# A minibinder against a winged helix-turn-helix regulator

The starting design was a 74-residue helical minibinder, and its target was a winged helix-turn-helix transcriptional regulator from Micrococcales, possibly just one domain of it. All the structures and binding outcomes here came from computation, and none from measurement.

Target sequence: MLTIASRLDVMNRLGRALADPTRSRIILTLLDHPAYPAELARDLDLTRPNVSNHLACLRDCGIVVSEPEGRRTRYDIADSHLAQALTALVDATLAVDEDAPCIDPACSLPGCDAAGEGA

Starting binder: SDMIDDILAPMNNEDKRIFLRGMITFTQAYLDKLDAEERRGGDSEGERRRRRRRMRRARRLLRRFRRLYREASS

Computed backbone of the complex, before any changes:
Amino acid sequence: MLTIASRLDVMNRLGRALADPTRSRIILTLLDHPAYPAELARDLDLTRPNVSNHLACLRDCGIVVSEPEGRRTRYDIADSHLAQALTALVDATLAVDEDAPCIDPACSLPGCDAAGEGA
Amino acid sequence: SDMIDDILAPMNNEDKRIFLRGMITFTQAYLDKLDAEERRGGDSEGERRRRRRRMRRARRLLRRFRRLYREASS
């Protein structure tokens, strides 16, 4: 487990990353599915350089990763735990209804760790 | 259990403001995304009902984050 100071630094970096509306829209899209910069630009009505700059920032902050795929580069949330945490922040509105978390245990790759023990 | 209170507990006001500004922006972007989906239409009645529930909760959460931000700013 990280120290309190280290955890606070992570939370501050996350807060700064999310404080830009464009980066938040990009992150929300990536929570739904991995995406290419051209798709993000088109779907979010942004310029390609603008998207690329934000993705670089998110990558430098450790929030997203990139994977070359031929001539395109695919971006995704860097870690499944981070994706779950970001979803849980949005689902903190939905986690007030923790009575319906059946989708997450069924879809989770960590479910192979006997999901009941992961609690 | 209130995850938000647990996250904020060890933070001083400056750290709270940084974190909460991000949460406000993120939650607003989420609400805007749901609003856009609502306007597109073509969804089943059940899908619209679930989305509207999420929208109401997101608005409530946004109000909470804004209140906490103001408290950390005083």

The binder laid its second helix across the target, with T25 against the target's L18 to P21, and F26 and Y30 on a nonpolar patch around the target's L28 and V90. Toward either end, the binder's D15 hydrogen-bonded to the target's N12, and its K33 formed a salt bridge with the target's D32. The preceding loop rested on the target's L8 and M11, and the third helix reached the target's T93 and L94.

Each candidate was made from the best design so far, which we'll call the parent, and compared with it.

## The second helix and its neighbour

We began with G to A at position 22, where the glycine lay in light contact with the target's G15, L18 and A19. With this mutation, the binder was predicted to hold the target far less firmly, and the model could no longer place it with confidence. The likely reason is space: glycine lets helices approach so closely that even an added methyl group can get in the way.

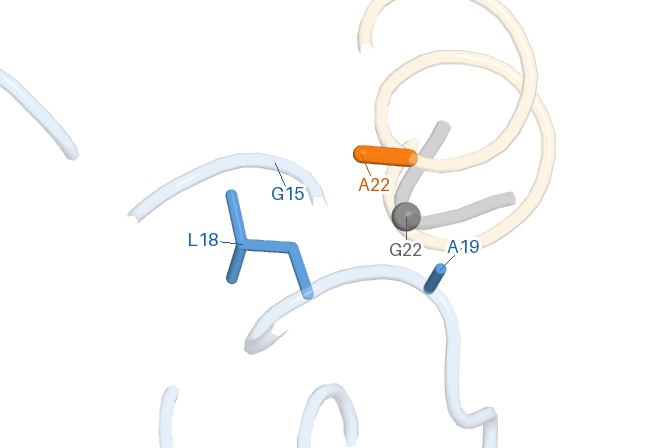
G to A at position 22 beside the target's G15, L18 and A19, with the old side chain gray, the new one orange and target residues blue. Only one of the repeated predictions is pictured each time, with dashes for its possible hydrogen bonds; only those that persist from model to model count as bonds in the text.

Next came R to Q at position 53, a third-helix arginine with no stable target contact. When introduced into this binder, the mutation had essentially no effect on predicted binding. The binder shifted, but glutamine found no lasting partner either, so the charge seemed dispensable. We kept the parent.

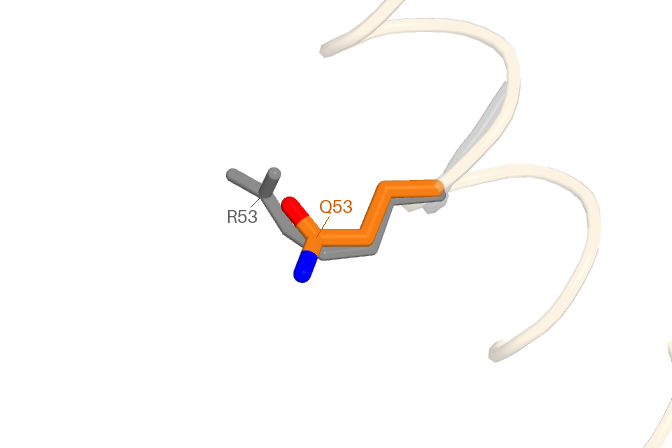
R to Q at position 53, with no target residue near enough to draw.

Then we tried F to L at position 26, whose ring sat among the target's L18, S24, I27, L28 and V90. Relative to the parent, this made the modelled interaction weaker, and no reliable arrangement emerged. Leucine is also hydrophobic, but it is smaller and probably could not cover the patch as the ring had.

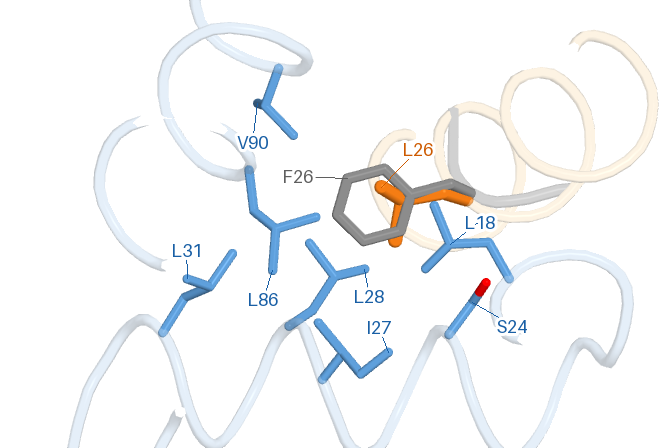
F to L at position 26, amid target residues including L18, I27, L28 and V90.

Next door was T to L at position 25. The threonine nestled against the target's L18, A19, D20 and P21 and hydrogen-bonded to the backbone of A19. Given this mutation, the model expected greatly diminished binding, and it was unsure where the binder belonged. Leucine removes the hydroxyl and adds bulk, and either could have spoiled a close fit.

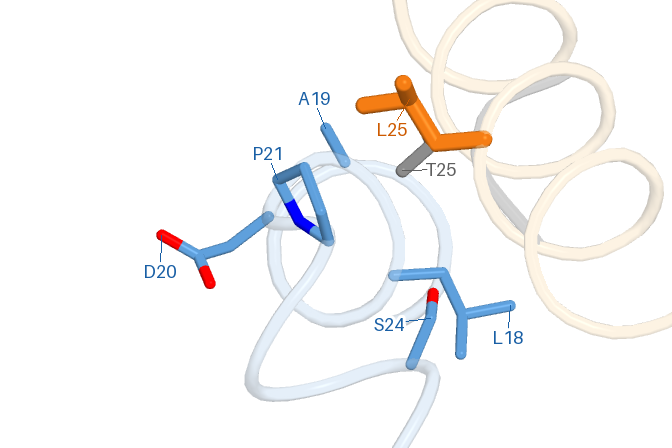
T to L at position 25, with the target's L18 to P21 and S24.

We returned to the ring among the target's L18, I27 and L28 with F to D at position 26. For this variant, we expected binding far weaker than the parent's. No convincing complex formed, plausibly because aspartate both vacated the ring's space and put a charge among nonpolar side chains.

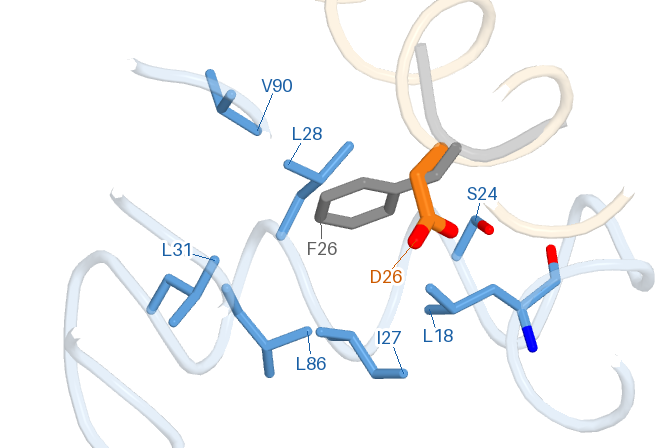
F to D at position 26, with the target's L18, I27, L28 and V90 among its surroundings.

The following candidate carried R to I at position 21, where arginine leaned on the target's A19. For predicted binding, this was inconsequential. Isoleucine only grazed A19, while the binder moved and brought its L61 onto the target's L89. Those changes may have offset each other, and the arginine stayed.

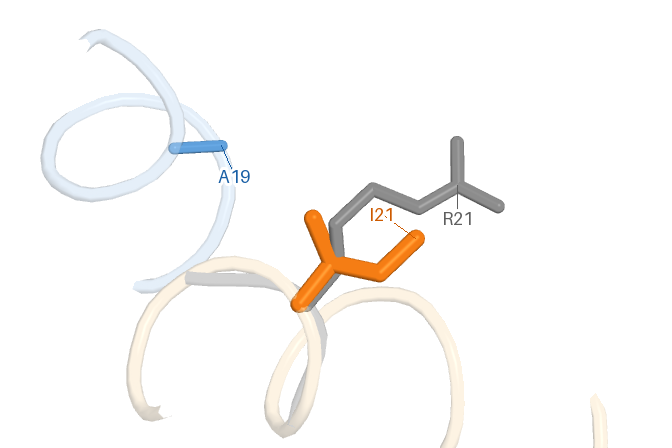
R to I at position 21, near the target's A19.

Then came F to I at position 26, again replacing the ring that spanned the target's L18 to V90 patch. With isoleucine, the binder was predicted to hold the target much less firmly, and its placement became uncertain. Isoleucine branches right beside the backbone and has no flat face, so it probably matched the site poorly despite being nonpolar.

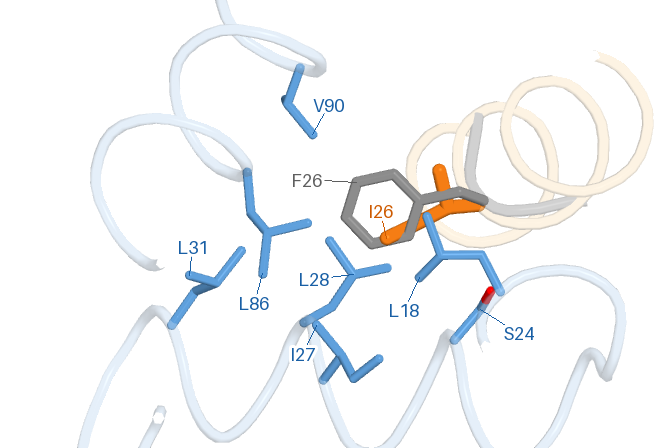
F to I at position 26, among the target's L18, S24, I27, L28, L31, L86 and V90.

On the third helix we tried R to F at position 57, which had rested on the target's T93. When introduced, it left computed binding about the same and was not kept. The binder shifted and the ring merely brushed the target's L89, V90 and D91, apparently too loosely to gain from its nonpolar surface.

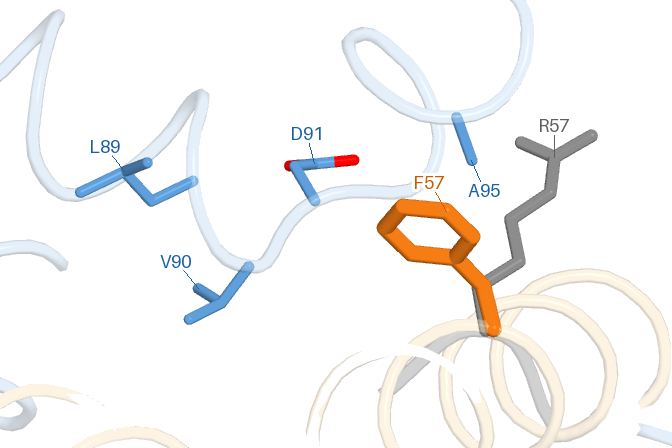
R to F at position 57, with the target's L89, V90, D91 and A95.

## Facing the target's S24 to L28

Here the mutation was A to S at position 29, where alanine lightly met the target's S24, R25 and L28. Relative to the parent, it made the predicted interaction neither stronger nor weaker. Serine kept those light contacts and also grazed the target's P21, suggesting room for a hydroxyl but little use for one. Alanine remained.

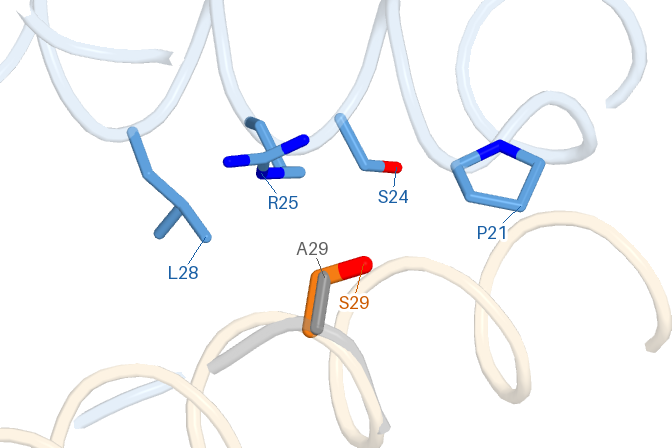
A to S at position 29, facing the target's P21, S24, R25 and L28.

The same alanine, just reaching the target's S24, R25 and L28, was replaced in A to Y at position 29. Given tyrosine, the model expected sharply diminished binding and settled on no trustworthy complex. Together with the serine result, this suggested a gap that accepts small residues but not a large ring.

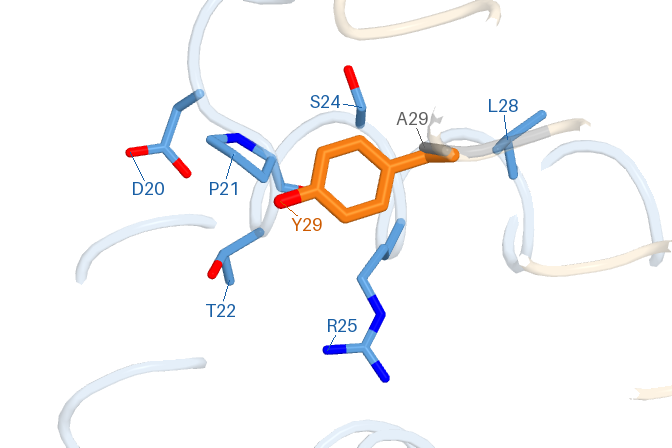
A to Y at position 29, with target residues including P21, S24, R25 and L28.

## Around the target's L89 and its tail

On the first helix we tried M to F at position 3, where methionine skimmed the target's L89. For this variant, we expected stronger binding than the parent's, and it became the new parent. The phenylalanine made no consistent target contact in this model, so the contacts did not explain the gain.

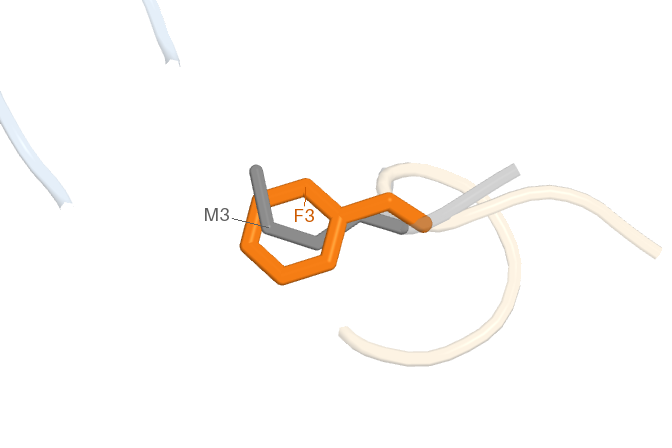
M to F at position 3, with no target residue close enough to show.

Next was M to L at position 23, another methionine, this one pressed against the target's L89. For predicted binding, the mutation was beneficial, and it was carried forward alongside F3. Leucine met the same L89. Being less flexible and well suited to a helix, it may have made that contact at less cost.

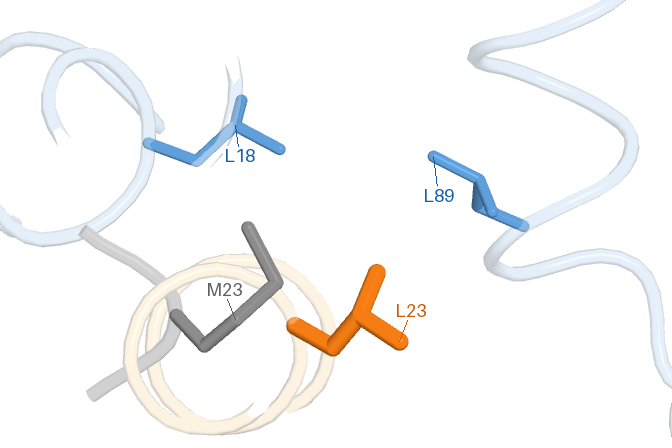
M to L at position 23, beside the target's L18 and L89.

Then came R to Q at position 56. In this parent, the arginine reached the target's tail, lying against C112 and hydrogen-bonding to the backbone of G111. With glutamine, the binder was modelled as holding the target about as firmly. The new side chain lay on the target's C102 and C107 instead, so these loop contacts looked interchangeable. We kept arginine.

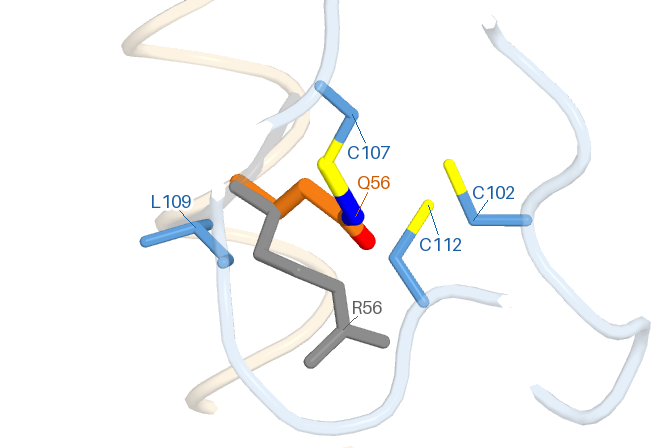
R to Q at position 56, with the target's C102, C107, L109 and C112.

## The nonpolar patch and the third helix

We next tried F to H at position 26, whose ring now touched the target's L86 as well as L18, S24, I27, L28 and V90. When introduced, histidine severely impaired predicted binding and left the binder without a dependable placement. Histidine is aromatic but smaller and polar. Taken with leucine, isoleucine and aspartate, it suggested that this site needs size, flatness and nonpolar character together.

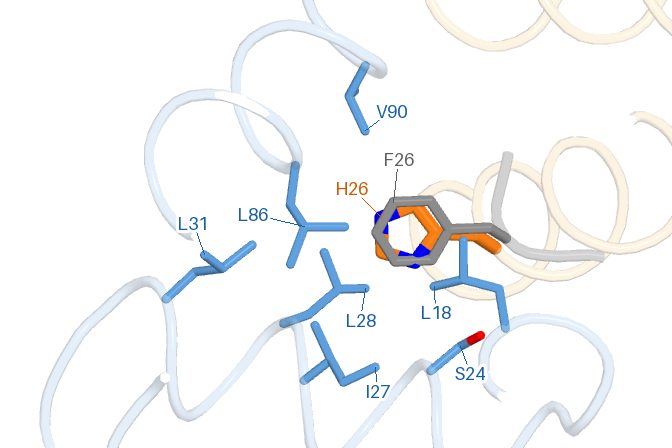
F to H at position 26, among target residues including L18, I27, L28, L86 and V90.

Another candidate carried R to I at position 64, an arginine with no persistent target contact. Relative to the parent, it made the computed interaction weaker. Isoleucine made no such contact either, so the interface offered no explanation, though the binder's own helix may have suffered.

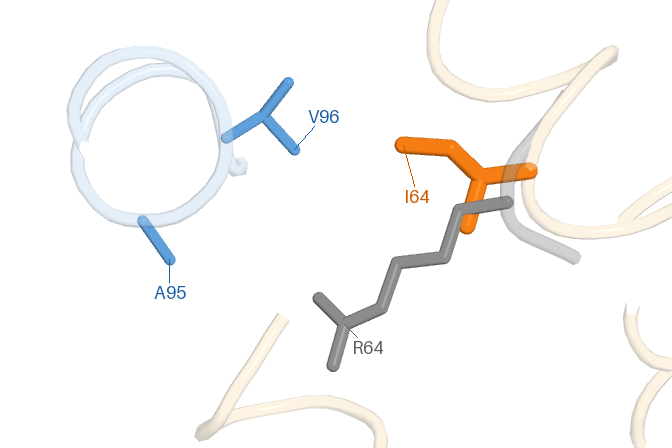
R to I at position 64, with the target's A95 and V96.

## Along the target's R7 to A19

Here we tried I to E at position 7, where isoleucine just reached the target's M11. Given this mutation, the model expected diminished binding. Glutamate did form a salt bridge with the target's R7, but that may not have repaid the loss of a nonpolar side chain between the binder's helices and the target.

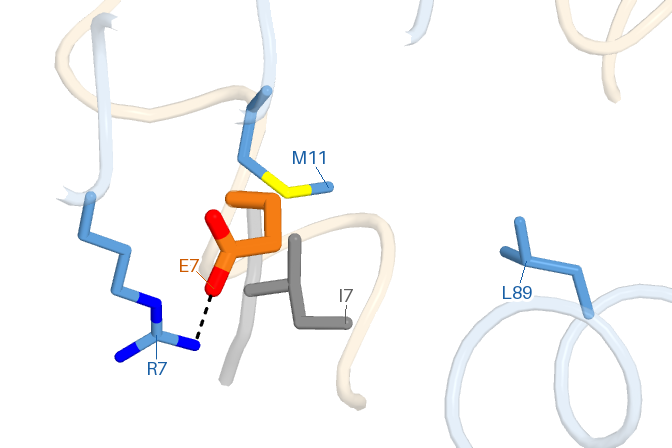
I to E at position 7, near the target's R7, M11 and L89.

Then came D to L at position 15, replacing the aspartate that hydrogen-bonded to the target's N12. For this variant, we expected binding stronger than the parent's, and it took over as parent. Leucine lay against the target's L8 and N12, and the binder's F19 gained contact with the target's L14. Nonpolar packing here was probably worth more than a hydrogen bond that had to compete with water.

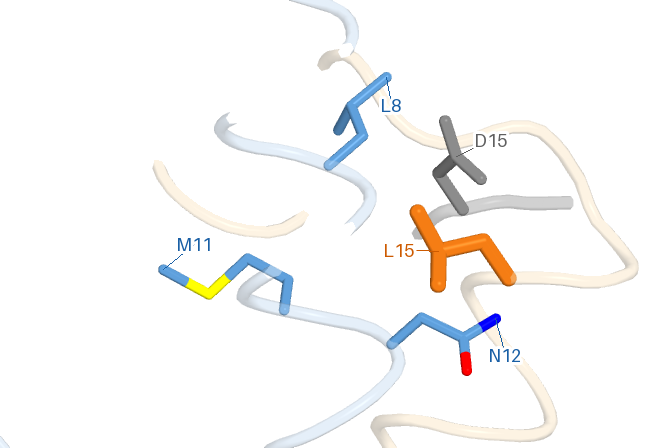
D to L at position 15, with the target's L8, M11 and N12.

We revisited the glycine lying close to the target's G15, L18 and A19 with G to S at position 22. For predicted binding, this was very harmful, and the model lost confidence in the complex. Polar serine fared as badly as nonpolar alanine, which pointed to a lack of room for any side chain.

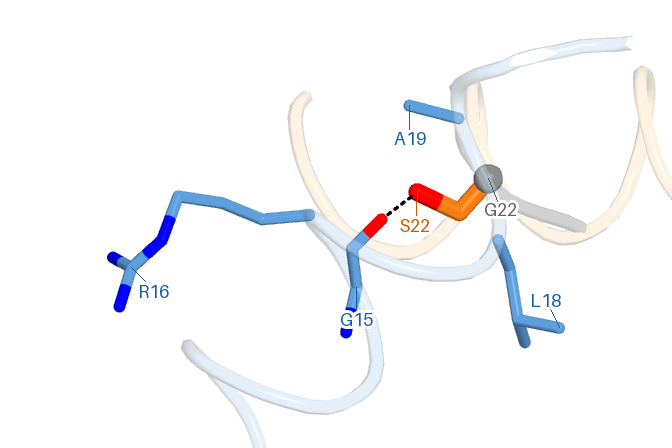
G to S at position 22, facing the target's G15, R16, L18 and A19.

Then we tried L to G at position 15, removing the side chain that rested on the target's L8 and N12. With glycine, the binder was predicted to hold the target less firmly, so leucine stayed. Glycine scarcely reached N12 and lost L8. This suggested that leucine contributed its own packing beyond removing aspartate's charge, although glycine may also have loosened the helix.

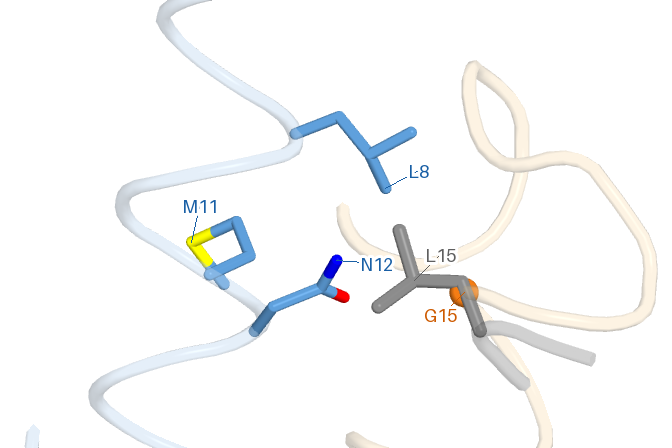
L to G at position 15, beside the target's L8, M11 and N12.

## The whole interface

The best design combined M to F at position 3, D to L at position 15 and M to L at position 23. It was predicted to bind far better than the starting design, with a confidently modelled interface.

Final binder: SDFIDDILAPMNNELKRIFLRGLITFTQAYLDKLDAEERRGGDSEGERRRRRRRMRRARRLLRRFRRLYREASS

In this complex the binder's F3 did rest on the target's A88 and L89, a possible clue to its benefit. The binder's R53 and R54 formed salt bridges with the target's E98 and D91, respectively.

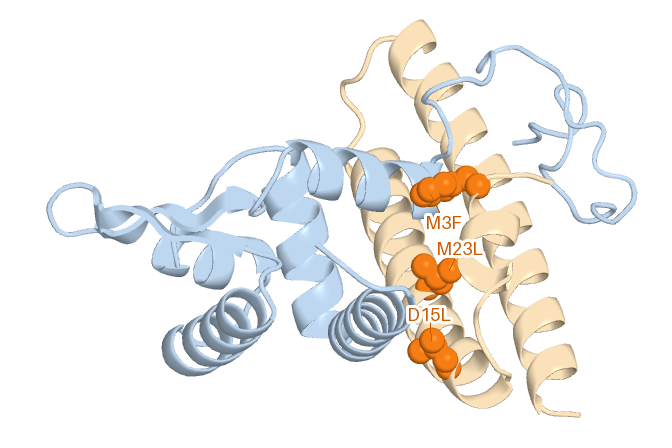
The final complex, with the target pale blue, the binder pale orange and the mutated side chains as orange spheres.

So what does this target want? The predictions favor a closely fitted second helix on the binder: glycine at 22, threonine at 25 by the target's A19 backbone, phenylalanine at 26 on the nonpolar patch, and a small residue at 29. Around that core they favor nonpolar side chains, with leucine at 15 against the target's L8 and N12, leucine at 23 and phenylalanine at 3 near the target's L89, and isoleucine at 7. The binder's Y30 and K33 kept their contacts but were never varied.

Binder positions 21, 53, 56 and 57 tolerated the replacements tried, whereas 64 preferred arginine to isoleucine. Above all, the predictions argue against adding a side chain at 22, adding bulk at 25 or 29, replacing the ring at 26, or assuming that a new salt bridge is a gain.